Student: The target is large ribosomal subunit protein bL17 from Aster yellows witches'-broom phytoplasma.

Target sequence: MPFSKLGRNKSQRRALLRTLMTDLIVQEKIMTTESKAKELQKLADKMVTLSKKNTLHTRRQAKRHLFDEKINDDTTVLQKLFKNISSKYLDRQGGYTRVIKTVPRRGDSAPMAIIAFV

Starting nanobody: QVQLVETGGGLVQPGGSLRLSCTASGFTVSDYFMHWVRQAPGKGLEWLSGIFGDGGMPFYADSVKGRFTISRDNAKNTLYLQMNSLQPDDTAVYFCAKNEDRDGDNGPDYWGQGTQVTVSS

Predicted complex (target, then binder):
Amino acid sequence: MPFSKLGRNKSQRRALLRTLMTDLIVQEKIMTTESKAKELQKLADKMVTLSKKNTLHTRRQAKRHLFDEKINDDTTVLQKLFKNISSKYLDRQGGYTRVIKTVPRRGDSAPMAIIAFV
Amino acid sequence: QVQLVETGGGLVQPGGSLRLSCTASGFTVSDYFMHWVRQAPGKGLEWLSGIFGDGGMPFYADSVKGRFTISRDNAKNTLYLQMNSLQPDDTAVYFCAKNEDRDGDNGPDYWGQGTQVTVSS
């Protein structure tokens, strides 16, 4: 059975993507391997699309793909997604992030990239 | 034809500052993501910083965050790297690079020749 490059099984890969998605929402740009950035880009498009429909159901769906920690005294990760990030893309349909290749990481020469909200 | 020319390198003492310039011709700097990358003697490339064409939030590698500042002057078609609190391990050739396109998925395609920065007593 082929293993994902993100981990040994679906549960580990999903937890990694949740962490990356959380970091992307908090920082709005992150650096990671190119393969993880491209995978995260697909999830981020889904997350922004969910956030534009701002219902209890879409909040529940989005919460499954992030850790809803406090960013500051007034805002959690989910709140930032649904109130702050979504408002920037109301007139846009898809393509909410860019992936920019950088240079290979020292050590293992892994291809690296930046993923950032447009 | 696309061309990038870095200037502003030189010899500086530890704790000092330098501002590098990257003057572009053959394209408009504000249309592309722009990169700063360095290469220390005998080492691989190390990505340092980048800025989106529309002037969006700059991004920095952890090794230089807080010490280096990327900026640009669109009227002069020039990218800058302000480097503060320089230490001997910042010694390297510093390159600017143009991203292949502004839409993402690709990386640097045109590089300058680089400018030497040496941090030494």

All structures and binding outcomes here are computed predictions, not measurements.

In the first step, is the predicted effect of mutating the nanobody's Phe52 to Met and Phe59 to Tyr (numbered sequentially along the chain) positive, negative, or null?

Tutor: Negative. In the parent sequence, these CDR2 rings cover the target's strands: Phe52 lies against Arg98, Ile100 and Ala116, and Phe59 against Lys29, Ile30, Met31 and Ile114. The variant has no reliable placement on the target, and neither mutation can be blamed alone. Both are dropped.

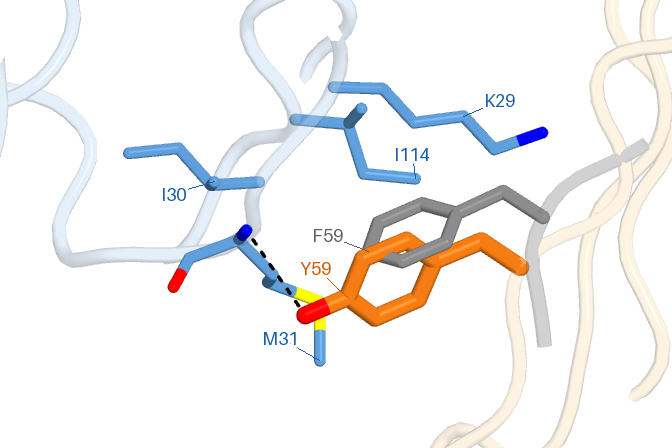
Phe59 to Tyr beside target Lys29, Ile30, Met31 and Ile114, with the old side chain gray, the new one orange and the target blue. Dashes in these pictures mark polar contacts in a single prediction; the text follows the consensus of the predictions, so the two can differ.

Student: Do Arg102 to Glu and Asp103 to Tyr make this nanobody a weaker binder?

Tutor: Yes, it is predicted to be much weaker. In CDR3, Arg102 has no lasting target contact, and Asp103 only grazes the target's Arg98. Removing an acid near that arginine may hurt, but the variant's position is too uncertain to tell.

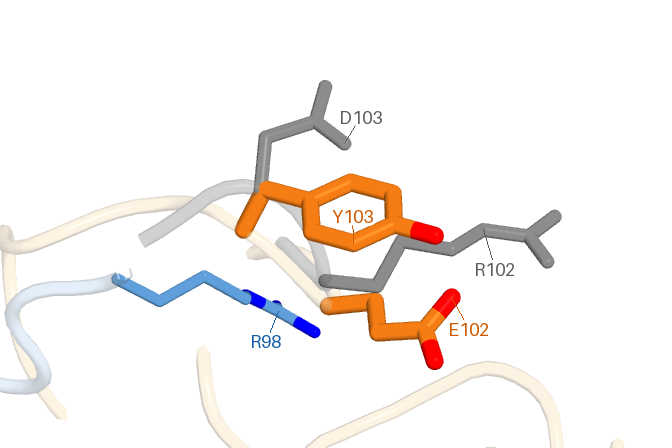
Arg102 to Glu and Asp103 to Tyr, overlaid on the parent's pose, with target Arg98.

Student: After Met57 to Glu and Asp103 to Leu, does the binder attach better?

Tutor: No, it is expected to attach less well. Met57 in CDR2 brushes target Lys29, as Asp103 does target Arg98, and no dependable complex emerges once they change. Both variants lacking Asp103 fall behind, though each carries another mutation.

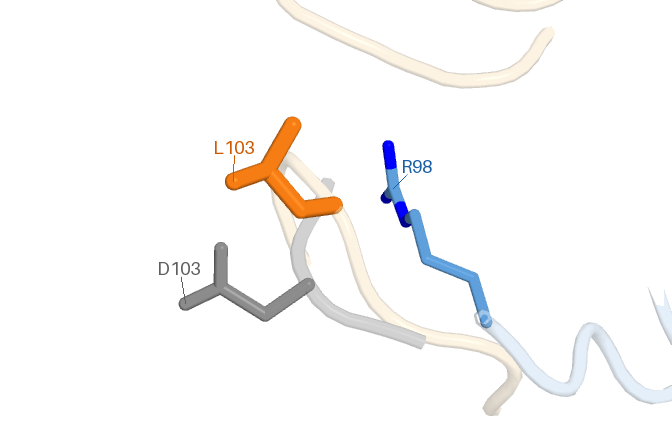
Asp103 to Leu, overlaid on the parent's pose, with target Arg98.

Student: True or false: with Pro58 to Thr, the nanobody no longer binds as well as the parent sequence.

Tutor: False; it is predicted to bind better, and Thr58 joins the parent sequence. Proline at this CDR2 position hardly reaches target Lys29, whereas threonine hydrogen-bonds to it through the binder's backbone. Removing proline's rigid ring plausibly lets the backbone adjust.

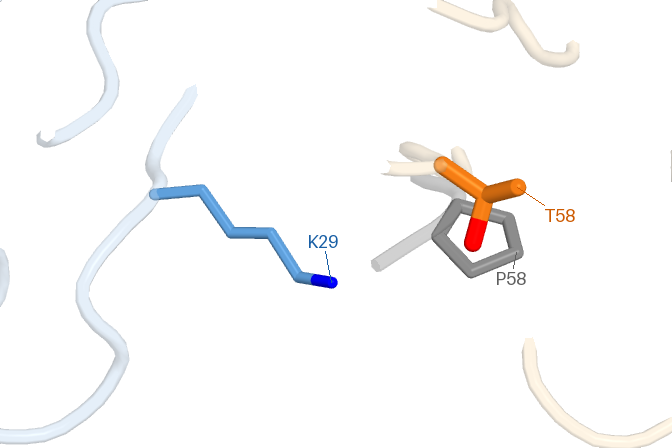
Pro58 to Thr beside target Lys29.

Student: Would His35 to Phe be a move backward for this binder?

Tutor: Yes, modelled binding worsens sharply. His35 in CDR1 lightly touches target Ile100 and Lys101, and the variant cannot be placed with confidence. A larger ring that cannot hydrogen-bond may fit this spot poorly.

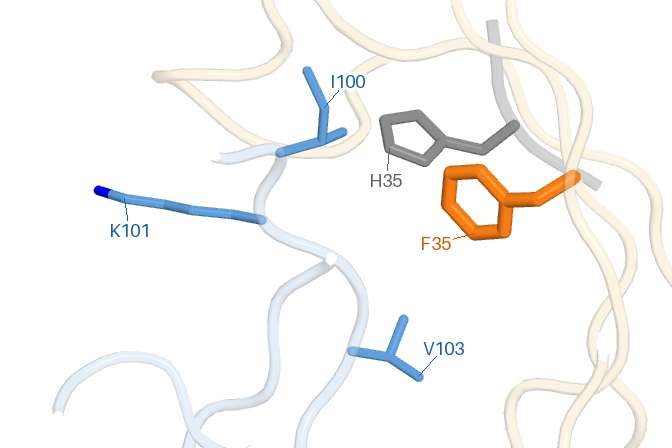
His35 to Phe with target Ile100, Lys101 and Val103.

Student: Would swapping the parent sequence for the variant with Asp105 to Asn and Asn106 to Lys improve our hit?

Tutor: Yes, a predicted improvement, and both CDR3 mutations carry forward. Binder residue 105 loses its negative charge, still skims target Val99 and Lys101, and now also skims Gln41. Asn106 only brushes target Lys101 in the parent, while Lys106 makes a backbone-to-backbone hydrogen bond with it. Asn106 makes that bond in the starting design too, so it does not require lysine, and the credit cannot be divided.

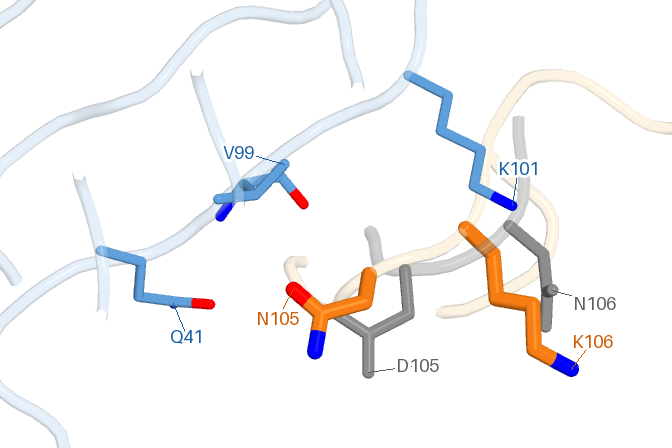
Asp105 to Asn and Asn106 to Lys with target Gln41, Val99 and Lys101.

Student: Is the effect of the binder's Asn99 to Arg on affinity positive, negative, or null?

Tutor: Strongly negative, by prediction. Asn99 in CDR3 sits at the edge of contact with target Ile100 and Lys101. Arginine rests against Lys101 and hydrogen-bonds to its backbone, but binder Lys106 loses its own bond there, and framework Trp111 comes off target Val103. The long side chain seems to win its contacts at the expense of others.

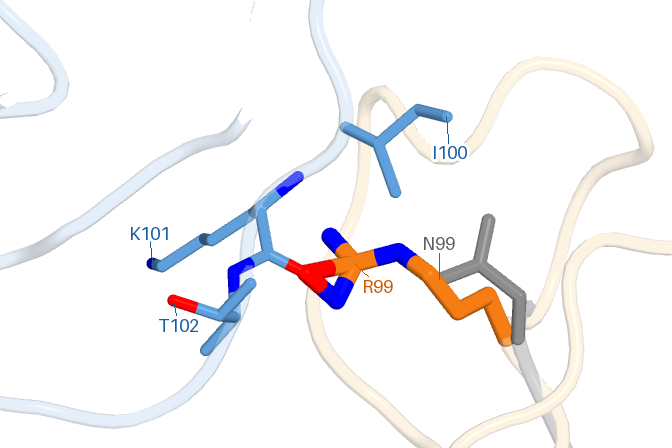
Asn99 to Arg with target Ile100, Lys101 and Thr102.

Student: Do Phe33 to Leu and Phe59 to Tyr weaken the binder?

Tutor: Yes, computed binding is far weaker. Phe33 in CDR1 presses on target Ile100 and Ile114, while Phe59 covers target Lys29, Ile30, Met31 and Ile114. The variant gives no trustworthy arrangement. Leucine may cover the isoleucines less well than a broad ring, though this step does not isolate it.

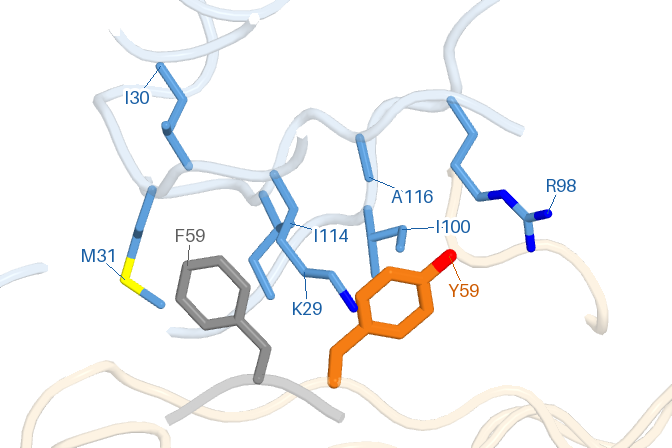
Phe59 to Tyr with target residues including Lys29, Met31, Ile100 and Ile114.

Student: Can you say whether the binder attaches better after Phe33 to Met and Asp54 to Tyr?

Tutor: It is predicted to attach much less well. Met33 keeps target Ile100 but loses Ile114. In CDR2, Asp54's salt bridge with target Arg98 gives way to a tyrosine with no stable contact. Packing shifts elsewhere too: binder Leu45, Phe52 and Phe59 lose target Val103, Ala116 and Ile30, respectively. New contacts, including a backbone bond from binder Gly104 to target Lys101, apparently do not compensate.

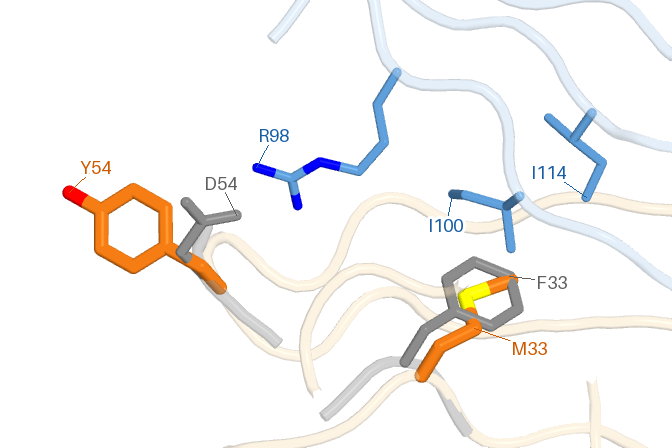
Phe33 to Met and Asp54 to Tyr with target Arg98, Ile100 and Ile114.

Student: True or false: with Phe59 to Tyr and Asn105 to Pro, the nanobody binds less well than the parent sequence.

Tutor: False; modelled binding is better, and this becomes the parent sequence. Tyr59 keeps phenylalanine's packing partners and adds a hydrogen bond to the backbone of target Met31, presumably through its hydroxyl. Pro105 settles against the nonpolar target Val99, which asparagine only skims.

The gain comes despite losing the bonds from binder Asp54, Thr58 and Lys106 to target Arg98, Lys29 and Lys101, respectively. Neither mutation is tested alone, but Tyr59 is evidently tolerable here, which casts suspicion on its earlier companions, Met52 and Leu33.

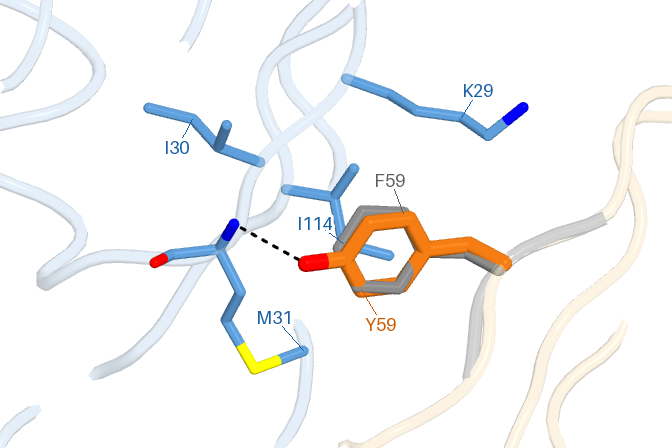
Phe59 to Tyr with target Lys29, Ile30, Met31 and Ile114.

Student: Would Pro105 to Arg set this binder back?

Tutor: Yes, predicted binding worsens greatly. Proline's packing on target Val99 is replaced by glancing contacts with target Glu34, Val99 and Lys101. Binder Asp103 also loses the salt bridge it makes with target Arg98 in the parent, although Asp54 regains one and His35 and Gly104 pick up contacts. A compact, rigid residue probably suits this part of CDR3 better than a long, charged one.

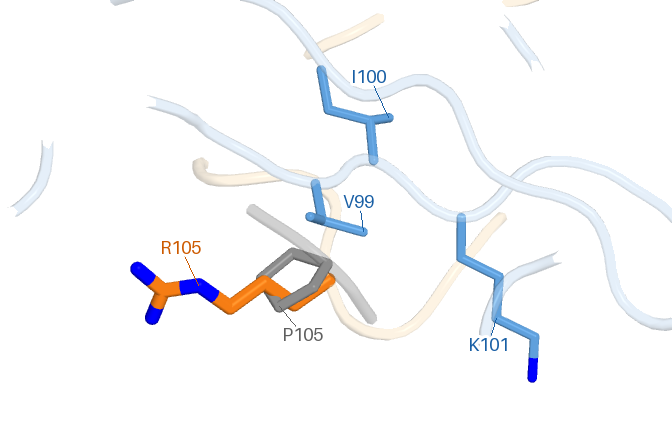
Pro105 to Arg with target Val99, Ile100 and Lys101.

Student: Would taking the variant with Thr58 to Asp and Gly107 to Gln improve our hit?

Tutor: No, it is a large predicted setback. In the parent, Thr58 just reaches target Lys29, and Gly107 in CDR3 just reaches target Lys101. An acid near a lysine might seem attractive, but the variant has no convincing bound position, so contacts cannot explain the result.

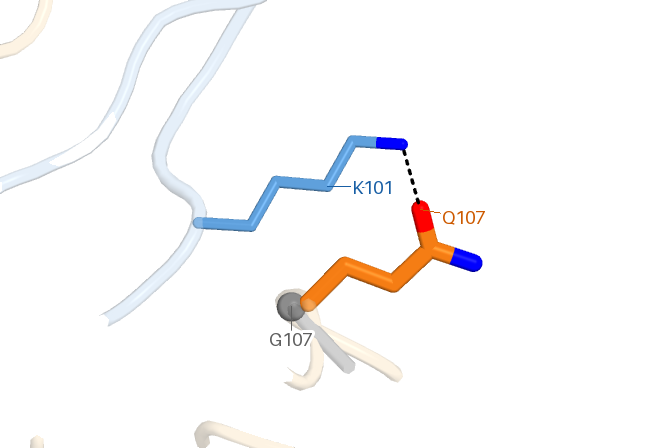
Gly107 to Gln beside target Lys101.

Student: Is the effect of the binder's Gly107 to Glu positive, negative, or null?

Tutor: Very negative for computed affinity. Glutamate lies against target Lys101 and forms a salt bridge with it, while binder Asp103 loses its bridge to target Arg98. That may be a poor trade. Since the glutamine variant also fares badly, the loop may need glycine's small size or backbone freedom.

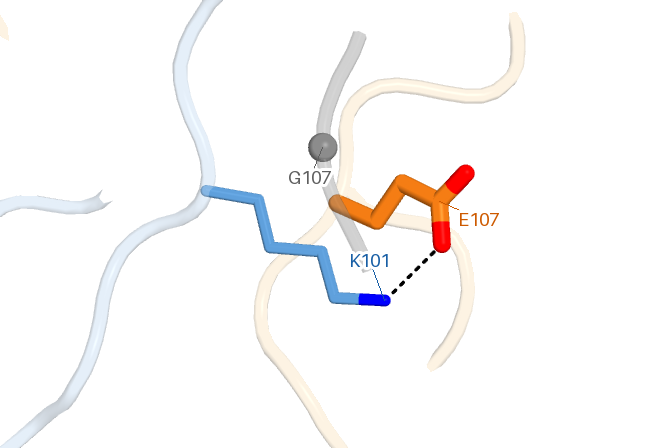
Gly107 to Glu beside target Lys101.

Student: Does Thr58 to Arg make the nanobody a weaker binder?

Tutor: Yes, much weaker in the prediction. Like threonine, arginine scarcely meets target Lys29. Binder Asp54 even gains a salt bridge with target Arg98, and Asp103 gains packing against it, so the contacts do not account for the drop.

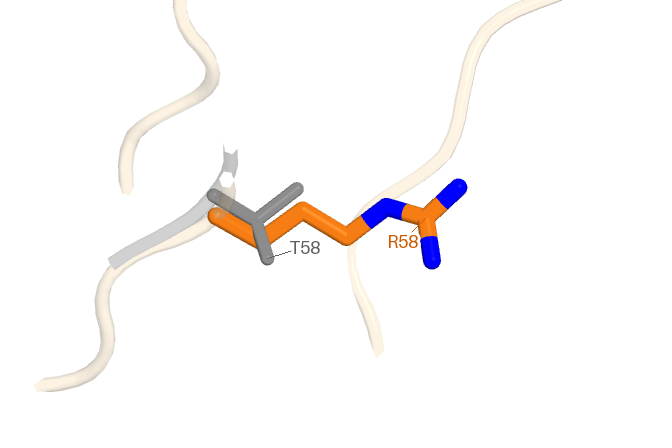
Thr58 to Arg, with no target residue near enough to draw.

Student: After Phe33 to Tyr and Met57 to Glu, does the binder attach better than before?

Tutor: No, it is expected to attach far less well. Tyr33 keeps the contact with target Ile100. Met57, however, rests on target Lys29 in the parent, whereas Glu57 merely grazes target Phe117. Binder Tyr59 gains target Ile100 but loses Ile30 and Met31, hydrogen bond included, and Gly104 gains a backbone bond to target Lys101. Methionine may help seat CDR2, which would fit both Glu57 variants, but neither isolates it.

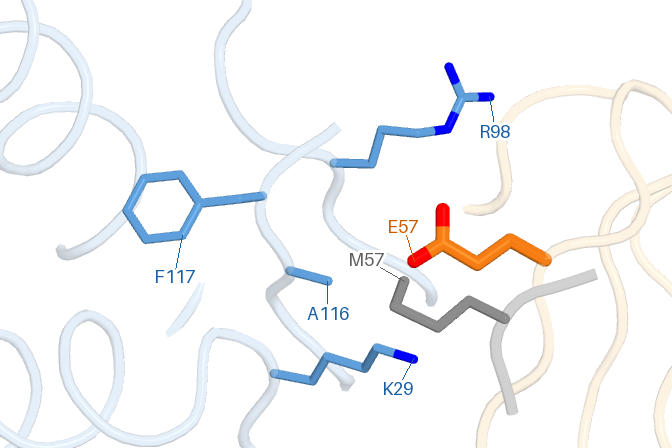
Met57 to Glu with target Lys29, Arg98, Ala116 and Phe117.

Student: True or false: with Phe33 to Leu and Tyr59 to His, the nanobody no longer binds as well as the parent sequence.

Tutor: True, predicted binding is far poorer. The parent has Phe33 on target Ile100 and Tyr59 across target Lys29, Ile30, Met31 and Ile114, with its bond to the Met31 backbone. The variant's placement is uncertain. Both replacements are smaller, and histidine is more polar, so they may cover this largely hydrophobic surface poorly.

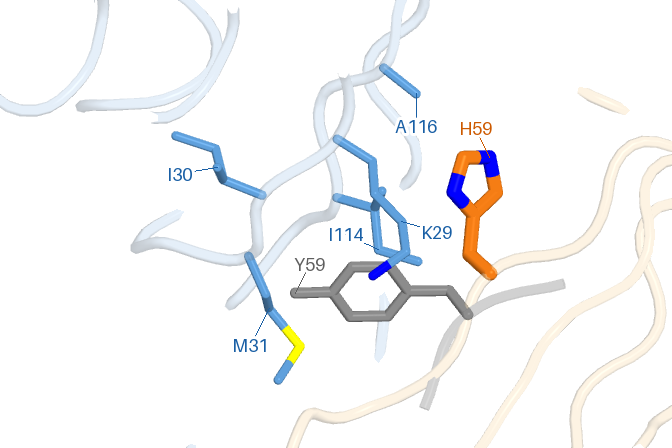
Tyr59 to His with target Lys29, Ile30, Met31, Ile114 and Ala116.

Student: Which design ranks highest overall?

Tutor: The one carrying Pro58 to Thr, Phe59 to Tyr, Asp105 to Pro and Asn106 to Lys. It is predicted to bind far better than the start, with a confidently modelled interface.

Its sequence: QVQLVETGGGLVQPGGSLRLSCTASGFTVSDYFMHWVRQAPGKGLEWLSGIFGDGGMTYYADSVKGRFTISRDNAKNTLYLQMNSLQPDDTAVYFCAKNEDRDGPKGPDYWGQGTQVTVSS

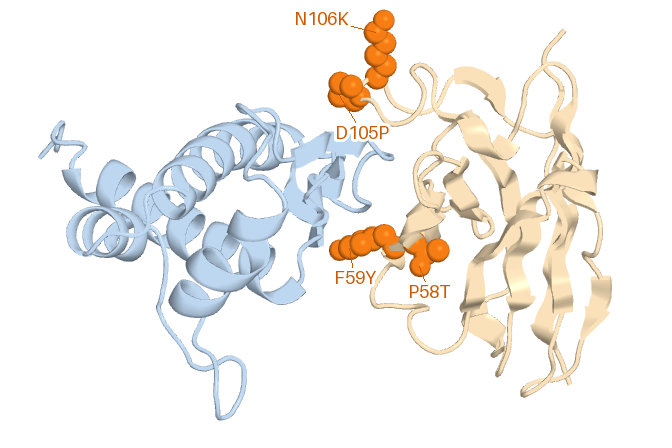
The whole final complex, with the target pale blue, the binder pale orange and side chains that differ from the start as orange spheres.

Student: What does this target want from a binder?

Tutor: The predictions favor aromatic cover over its strands: binder Phe33 on target Ile100, Phe52 on Arg98, Ile100 and Ala116, and Tyr59 on Lys29 through Met31 and Ile114, with a hydrogen bond to the Met31 backbone. Nonpolar Met57 and Pro105 extend that cover to target Lys29 and Val99, and an acid at binder position 103 pairs with target Arg98.

The framework takes part too, though no step tests it. Its Val37, Leu45 and Trp111 gather around target Val103, Trp47 lies on target Met31, Thr102 and Ile114, and Glu46 forms a salt bridge with target Arg106.

The predictions also favor keeping the binder's His35, Thr58, Asn99 and Gly107, light as their contacts are. They argue against replacing Phe33 or Phe52, on evidence from paired mutations only, and more directly against phenylalanine at 35, arginine at 58, 99 or 105, and glutamate at 107. A new hydrogen bond or salt bridge has to be weighed against what it displaces.